The starting design was a nanobody (VHH) modelled against a bacterial PilZ domain-containing protein. Residues are numbered sequentially along each chain, not by an antibody scheme.

Target: MASESADIDRRGQKRYIMREGTYAFLRPPSNKIGQIIDISMSGLAFCYFSTNGASRDAQGLDLLVEEGLCLENIPYTTVNDFVLPNEQPFSQITMRRRCIKFGPLSVKHKQHLQQLIERYGCEA

Starting nanobody: QVQLVESGGGLVQAGGSLRLSCAASGYSLSNYMVGWFRQAPGKEREGVAAMFVSIDFTLYADSVKGRFTISRDKGKNTVYLQMDSLKPEDTATYYCAAFNAQDVPNRRFHWGQGTQVTVSS

This is the structural model for those sequences.
Amino acid sequence: MASESADIDRRGQKRYIMREGTYAFLRPPSNKIGQIIDISMSGLAFCYFSTNGASRDAQGLDLLVEEGLCLENIPYTTVNDFVLPNEQPFSQITMRRRCIKFGPLSVKHKQHLQQLIERYGCEA
Amino acid sequence: QVQLVESGGGLVQAGGSLRLSCAASGYSLSNYMVGWFRQAPGKEREGVAAMFVSIDFTLYADSVKGRFTISRDKGKNTVYLQMDSLKPEDTATYYCAAFNAQDVPNRRFHWGQGTQVTVSS
């Protein structure tokens, strides 16, 4: 058996860096989309564009790949949101990083999330 | 490394149009966010338009909505900025930039050299 990665999130869940082509979408009214940086069974972080500071939370979160919607309407709360360190902190369009914690997941959400991580996740 | 070259800038009268191109070489933009930024003399660089190339998602600054359109050519590894109804206030050096949060070793903005747009009254 290969040794387990030591990259564990604060809820004791293994964290995976996501392969290219995976996105998180904050549902209406937020309508923000971003690239997933990493994910676990308890949450994820993603980078998104904004024109007016940190986006407000939405009712739910969708996860997408190039082929389309993978998971929809995942409950979540925001843990942290900040402007990425860059040369343009006061630009009208900024890149932000948002860390989110999933709310209660249905059995179906858990199954699909696990499948998504298995297909697109890789250990750091 | 992503290397970006902007082209298509020039002098145009107010109300006119220009189309800027951002061509990437040495790497595919398919998993990148590509944005157009501009900087007028004495001002900070500001974002104008951006897209996530693989899913055709676009975002615009309020000052250019309805006038500028960002798009891409799937076959040419190129992103465009169509600028219509140009105003003197649009005068600036325009830069394209690319960012991929999922390319950890290169997770930073990669900038082109810029192309000048001058809009005369």

The nanobody's CDR2 lay across target Y23, I33 and F49, while M33 of CDR1 and F99 and F109 of CDR3 converged on target M95. Binder N31 and N100 through Q102 formed a polar cluster around target E20 and Q35, and the framework met the target loop bearing Q88, S91 and Q92. All structures and binding outcomes described here were computed, and none was measured.

## Trial 1

Y27T/F99G scored below the starting design, which remained the parent sequence. The variant could not be placed reliably on the target. Binder Y27 in CDR1 had made no consistent contact, whereas F99 in CDR3 had rested against target C47, L84 and M95. Stripping the ring from that hydrophobic patch was the likelier cause, although the swaps were not separated.

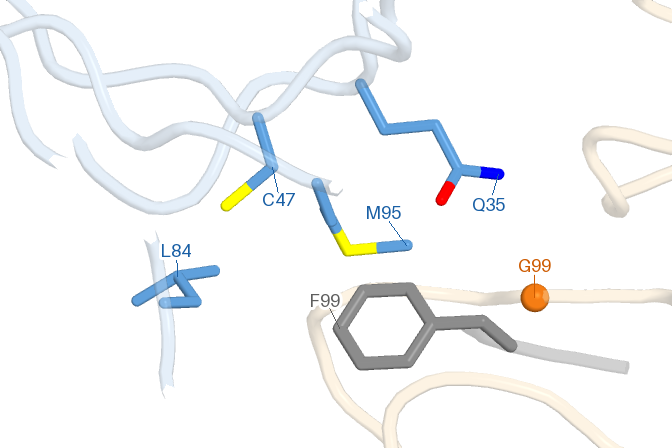
F99G near target Q35, C47, L84 and M95, with the old side chain in gray, the new in orange and target residues in blue. Throughout, dashed lines are the polar contacts of just the one model drawn; the description keeps to bonds found in a majority of the models.

## Trial 2

Predicted affinity decreased with I55V/F99V, and again no dependable pose emerged. Both swaps shortened hydrophobic side chains: I55 in CDR2 had touched target Y23 and I33, and valine at binder position 99 may have been too small to span the patch that phenylalanine covered.

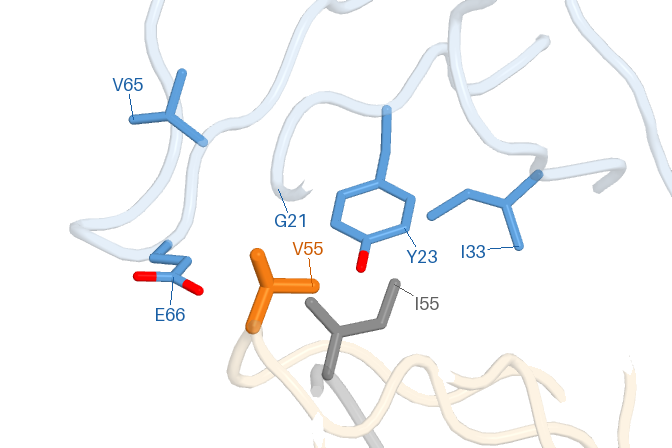
I55V beside target Y23, I33 and E66.

## Trial 3

The modelled interaction became much stronger with S54L/I55L, which became the parent sequence. In CDR2, L54 traded serine's hydrogen bond to target Y23 for nonpolar contact with that residue and stayed against target E66. Binder L55 retained target Y23 and I33. Framework R45 and E46 also gained contacts with target F90 through Q92, including a backbone hydrogen bond to S91. The leucines may have covered the tyrosine better and seated the whole nanobody more closely.

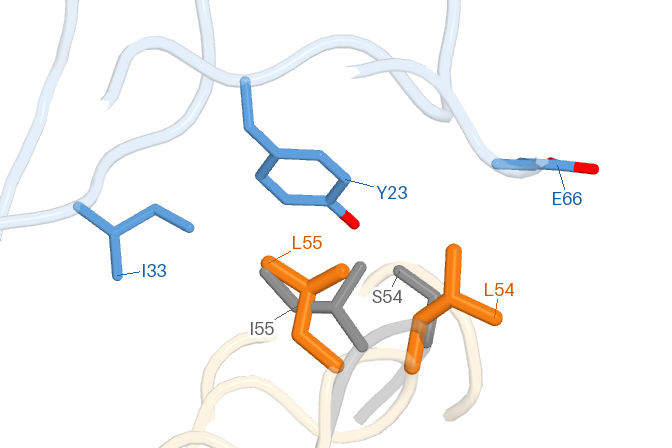
S54L and I55L with target Y23, I33 and E66.

## Trial 4

L54W/N100G scored far below the parent sequence, and its position on the target was uncertain. Tryptophan may have crowded the space by target Y23 and E66. Glycine removed the side chain that had hydrogen-bonded to target Q35 and may also have loosened CDR3.

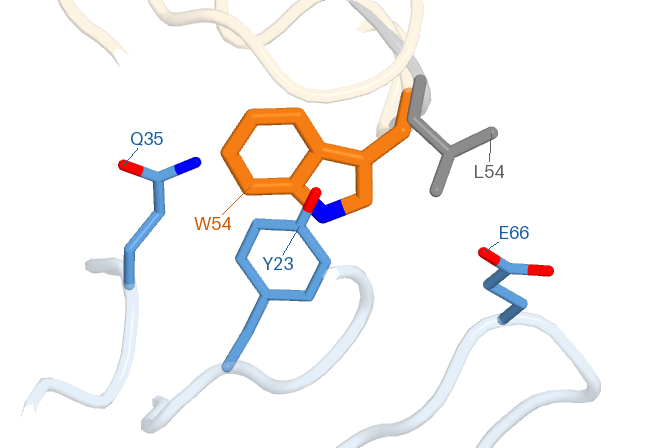
L54W laid onto the earlier design's pose, with target Y23, Q35 and E66.

## Trial 5

S30R/N31Y was predicted to be advantageous and was carried forward. In CDR1, S30 had only grazed target Y23, whereas R30 formed a salt bridge with target E66. Binder Y31 kept the backbone hydrogen bond to target Q35 and the contact with E20, while adding contact with G21 and a hydrogen bond to E66. Both longer side chains could donate hydrogen bonds to the same acidic loop residue, which plausibly explained the gain.

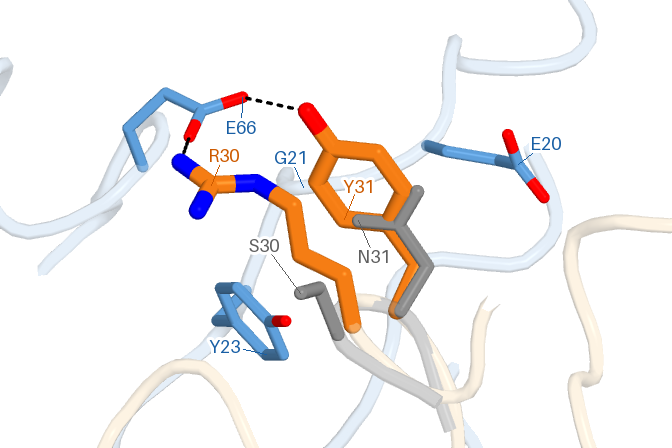
S30R and N31Y with target E20, G21, Y23 and E66.

## Trial 6

With F52V/Q102R, predicted affinity increased, giving a new parent sequence. F52 in CDR2 had touched target Y23 and I33 through Q35, but valine kept only Y23. In CDR3, Q102 had hydrogen-bonded to target T22 and the nearby backbone, whereas arginine lay against target I17 and E20. Binder M33 and A50 gained contacts with target C47 and I93, respectively, and binder N100 lost its bond to target Q35. Given these losses, the contacts did not readily explain the improvement.

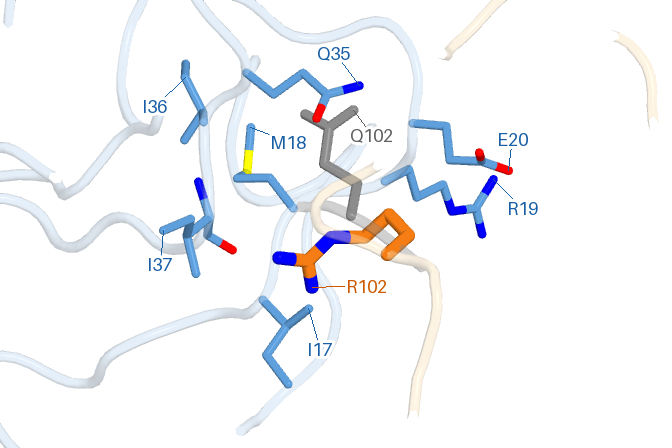
Q102R among target I17, E20, Q35 and I37.

## Trial 7

Y31N/R102Q, a double reversion, scored level with the parent sequence and was not retained. Binder N31 gave up target E66 but hydrogen-bonded to E20. Binder Q102 recovered its bonds to target T22 and the surrounding backbone, and N100 its bond to target Q35. This polar region apparently accepted either arrangement.

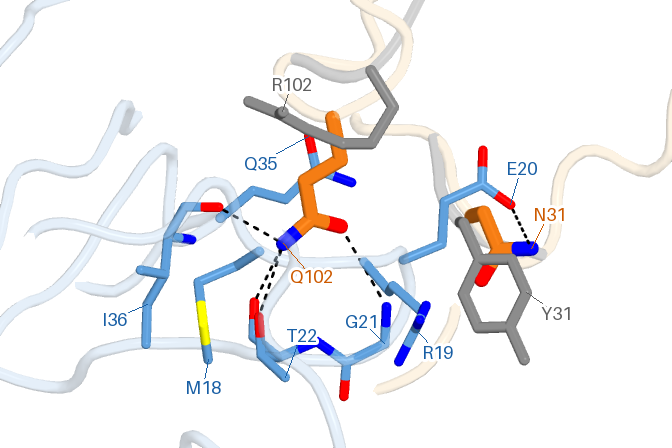
Y31N and R102Q with target E20, G21, T22, Q35 and I36.

## Trial 8

Y32G/R107K was predicted to be tolerated, without displacing the parent sequence. Position 32 in CDR1 only brushed the target with either residue. In CDR3, R107 had sat near the like-charged target R97, while lysine made no persistent contact. Neither original side chain appeared to contribute much, and new contacts elsewhere, including binder V52 with target I33, brought no net benefit.

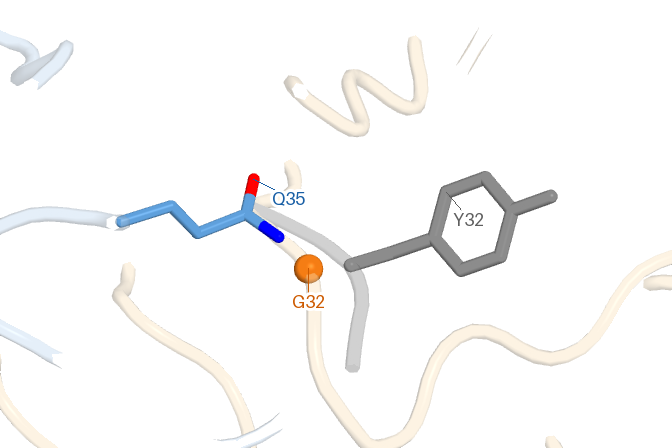
Y32G near target Q35.

## Trial 9

V34Q/F109I made the modelled interaction much weaker. F109 in CDR3 had contacted target F49, N86, F90 and M95, and isoleucine kept only the last two. Binder Y31 and L54 also lost some contact with target E66 and E67. The aromatic ring may have been needed to fill its site. However, binder position 34, which hardly met the target, usually points into the nanobody core, where glutamine could have disturbed the fold.

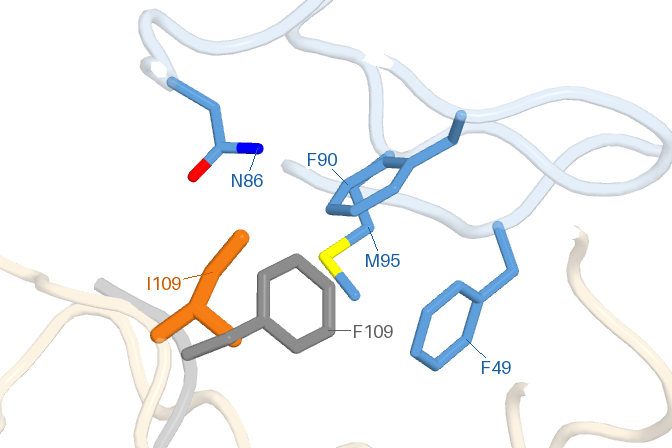
F109I with target F49, N86, F90 and M95.

## Trial 10

Predicted affinity was essentially unchanged by M33Q/R107Q, so the parent sequence stood. Binder Q33 preserved methionine's contacts with target Q35, F49 and M95, and hydrogen-bonded to Q35 and the C47 backbone. Its similar length and satisfied amide probably let it substitute. Binder Q107 removed the like-charge pairing with target R97 without evident gain.

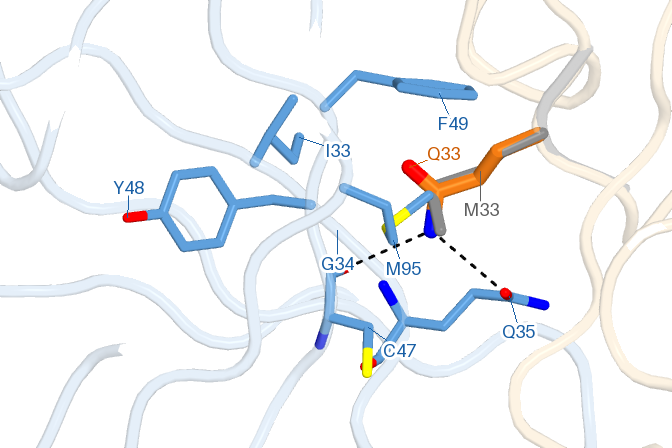
M33Q with target Q35, C47, F49 and M95.

## Trial 11

V52G/L54K was predicted to be damaging. Binder G52 lost contact with target Y23, as did K54, which instead formed a salt bridge with target E66. Binder M33 also lost target C47. The new charge pair apparently could not make up for reduced nonpolar cover of the tyrosine.

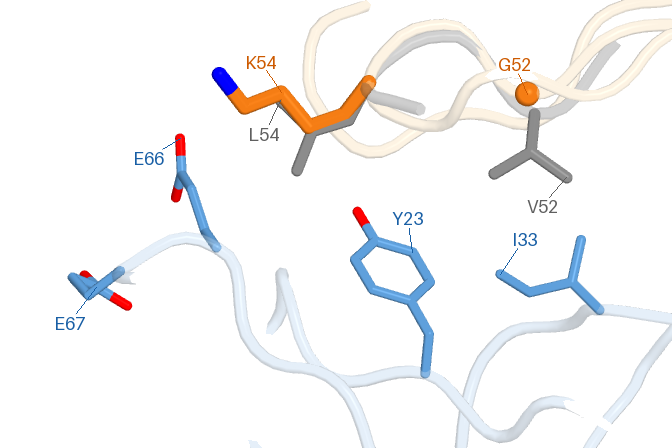
V52G and L54K with target Y23, I33, E66 and E67.

## Trial 12

Y31G/L54D scored below the parent sequence. Binder G31 kept only the backbone hydrogen bond to target Q35, losing E20, G21 and E66. Binder D54 hydrogen-bonded to target Y23 but placed a negative charge beside E66. Either the missing side chain or the repulsion could have been responsible.

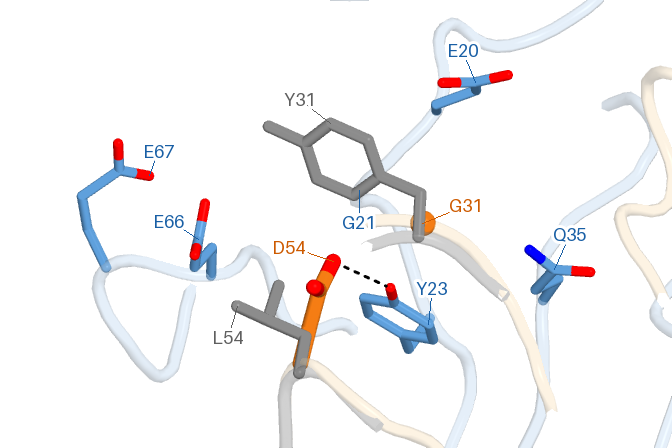
Y31G and L54D with target E20, G21, Y23, Q35 and E66.

## Trial 13

The modelled interaction weakened with L59W/F99G. L59 in CDR2 had lain against target F49, S50 and T51, but tryptophan found no stable partner. Binder G99 lost target C47, L84 and M95 and only skimmed F49. The nanobody shifted, and its Y31 separated from target E66. This was consistent with F99 acting as an anchor, although the bulkier W59 may also have displaced the binder.

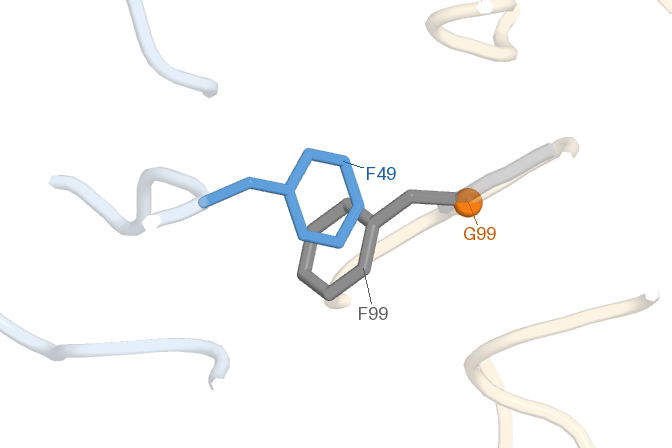
F99G near target F49, with the old binder laid onto the new pose.

## Trial 14

R30S/M33Q scored about the same as the parent sequence and was not carried forward. Binder S30 lost the salt bridge to target E66, while Q33 again hydrogen-bonded to target Q35 and the C47 backbone. The salt bridge therefore seemed dispensable here, unless the glutamine compensated for it.

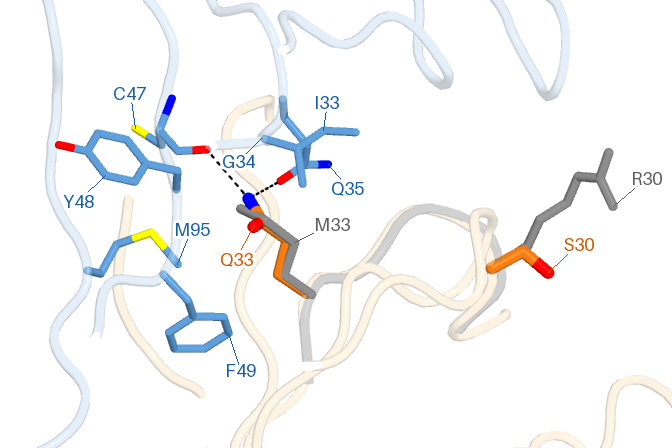
R30S and M33Q, with target Q35, C47, F49 and M95.

## Trial 15

N100T/R107Y left predicted affinity about where it was, and the parent sequence was kept. Binder T100 hydrogen-bonded to target Q35, where asparagine had bonded to E20. Binder Y107 exchanged proximity to target R97 for contact with L84 and P85. Elsewhere in CDR3, R102 gained a salt bridge with target E20 but lost I17, and A101 moved from target Q35 toward I37. These exchanges may have balanced out.

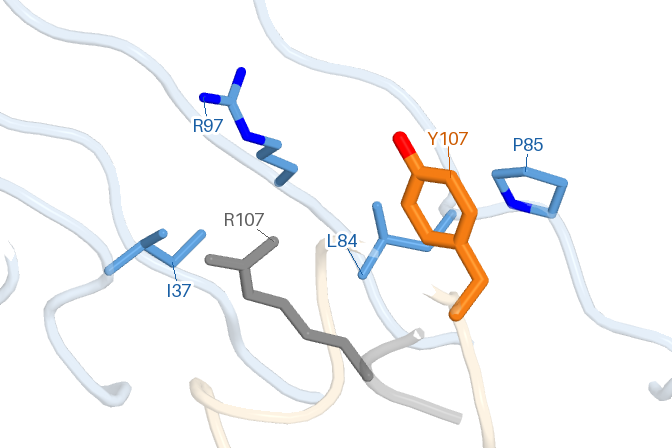
R107Y with target I37, L84, P85 and R97.

## Trial 16

L54Y/N100Y decreased predicted affinity. Binder Y54 retained target Y23 and E66 and bonded to the E66 backbone, but lost E67. Binder Y100 kept a hydrogen bond to target E20 and leaned against it, while R102 lost that contact. Crowding by the larger rings was possible, but the contacts gave no clear explanation.

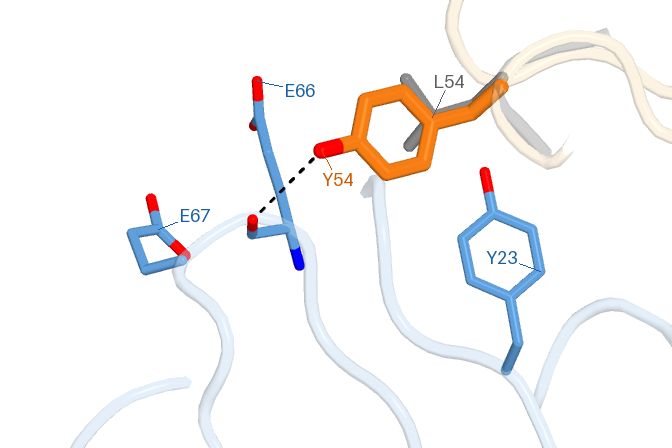
L54Y with target Y23, E66 and E67.

## Resulting design

The best design came from trial 6 and carried S30R/N31Y/F52V/S54L/I55L/Q102R. It scored far above the start, with a confidently modelled interface.

Final nanobody: QVQLVESGGGLVQAGGSLRLSCAASGYSLRYYMVGWFRQAPGKEREGVAAMVVLLDFTLYADSVKGRFTISRDKGKNTVYLQMDSLKPEDTATYYCAAFNARDVPNRRFHWGQGTQVTVSS

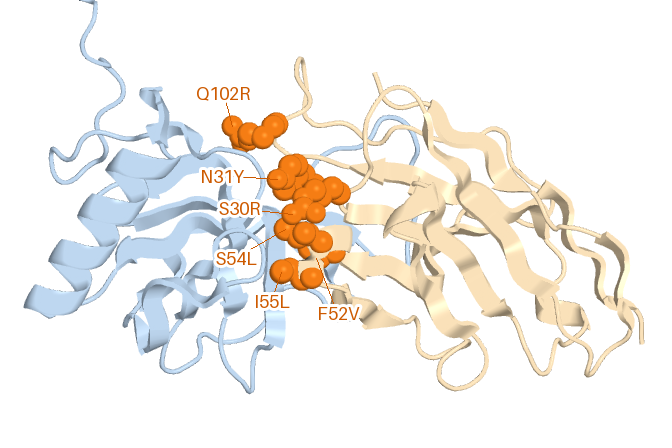
The final complex, with the target in pale blue, the binder in pale orange and side chains that differ from the start as orange spheres.

Because every trial paired swaps, preferences at single positions remained inferences. The predictions favored aromatic side chains at binder positions 99 and 109, covering target C47, F49, L84, F90 and M95, together with framework contacts along target Q88 through Q92. Over target Y23 and I33, they favored moderately sized aliphatic residues: V52, L54 and L55. Near target E20, Q35 and E66, hydrogen-bond donors suited binder positions 30, 31, 100 and 102, with several combinations scoring alike. Binder position 33 accepted methionine or glutamine, and 107 was permissive.

The predictions disfavored variants that shrank binder F99, replaced L54 with a charged or aromatic residue, or combined a polar residue at 34 with loss of the F109 ring. Extra hydrogen bonds and salt bridges were not enough by themselves to raise predicted affinity, and the favored designs kept both hydrophobic patches covered.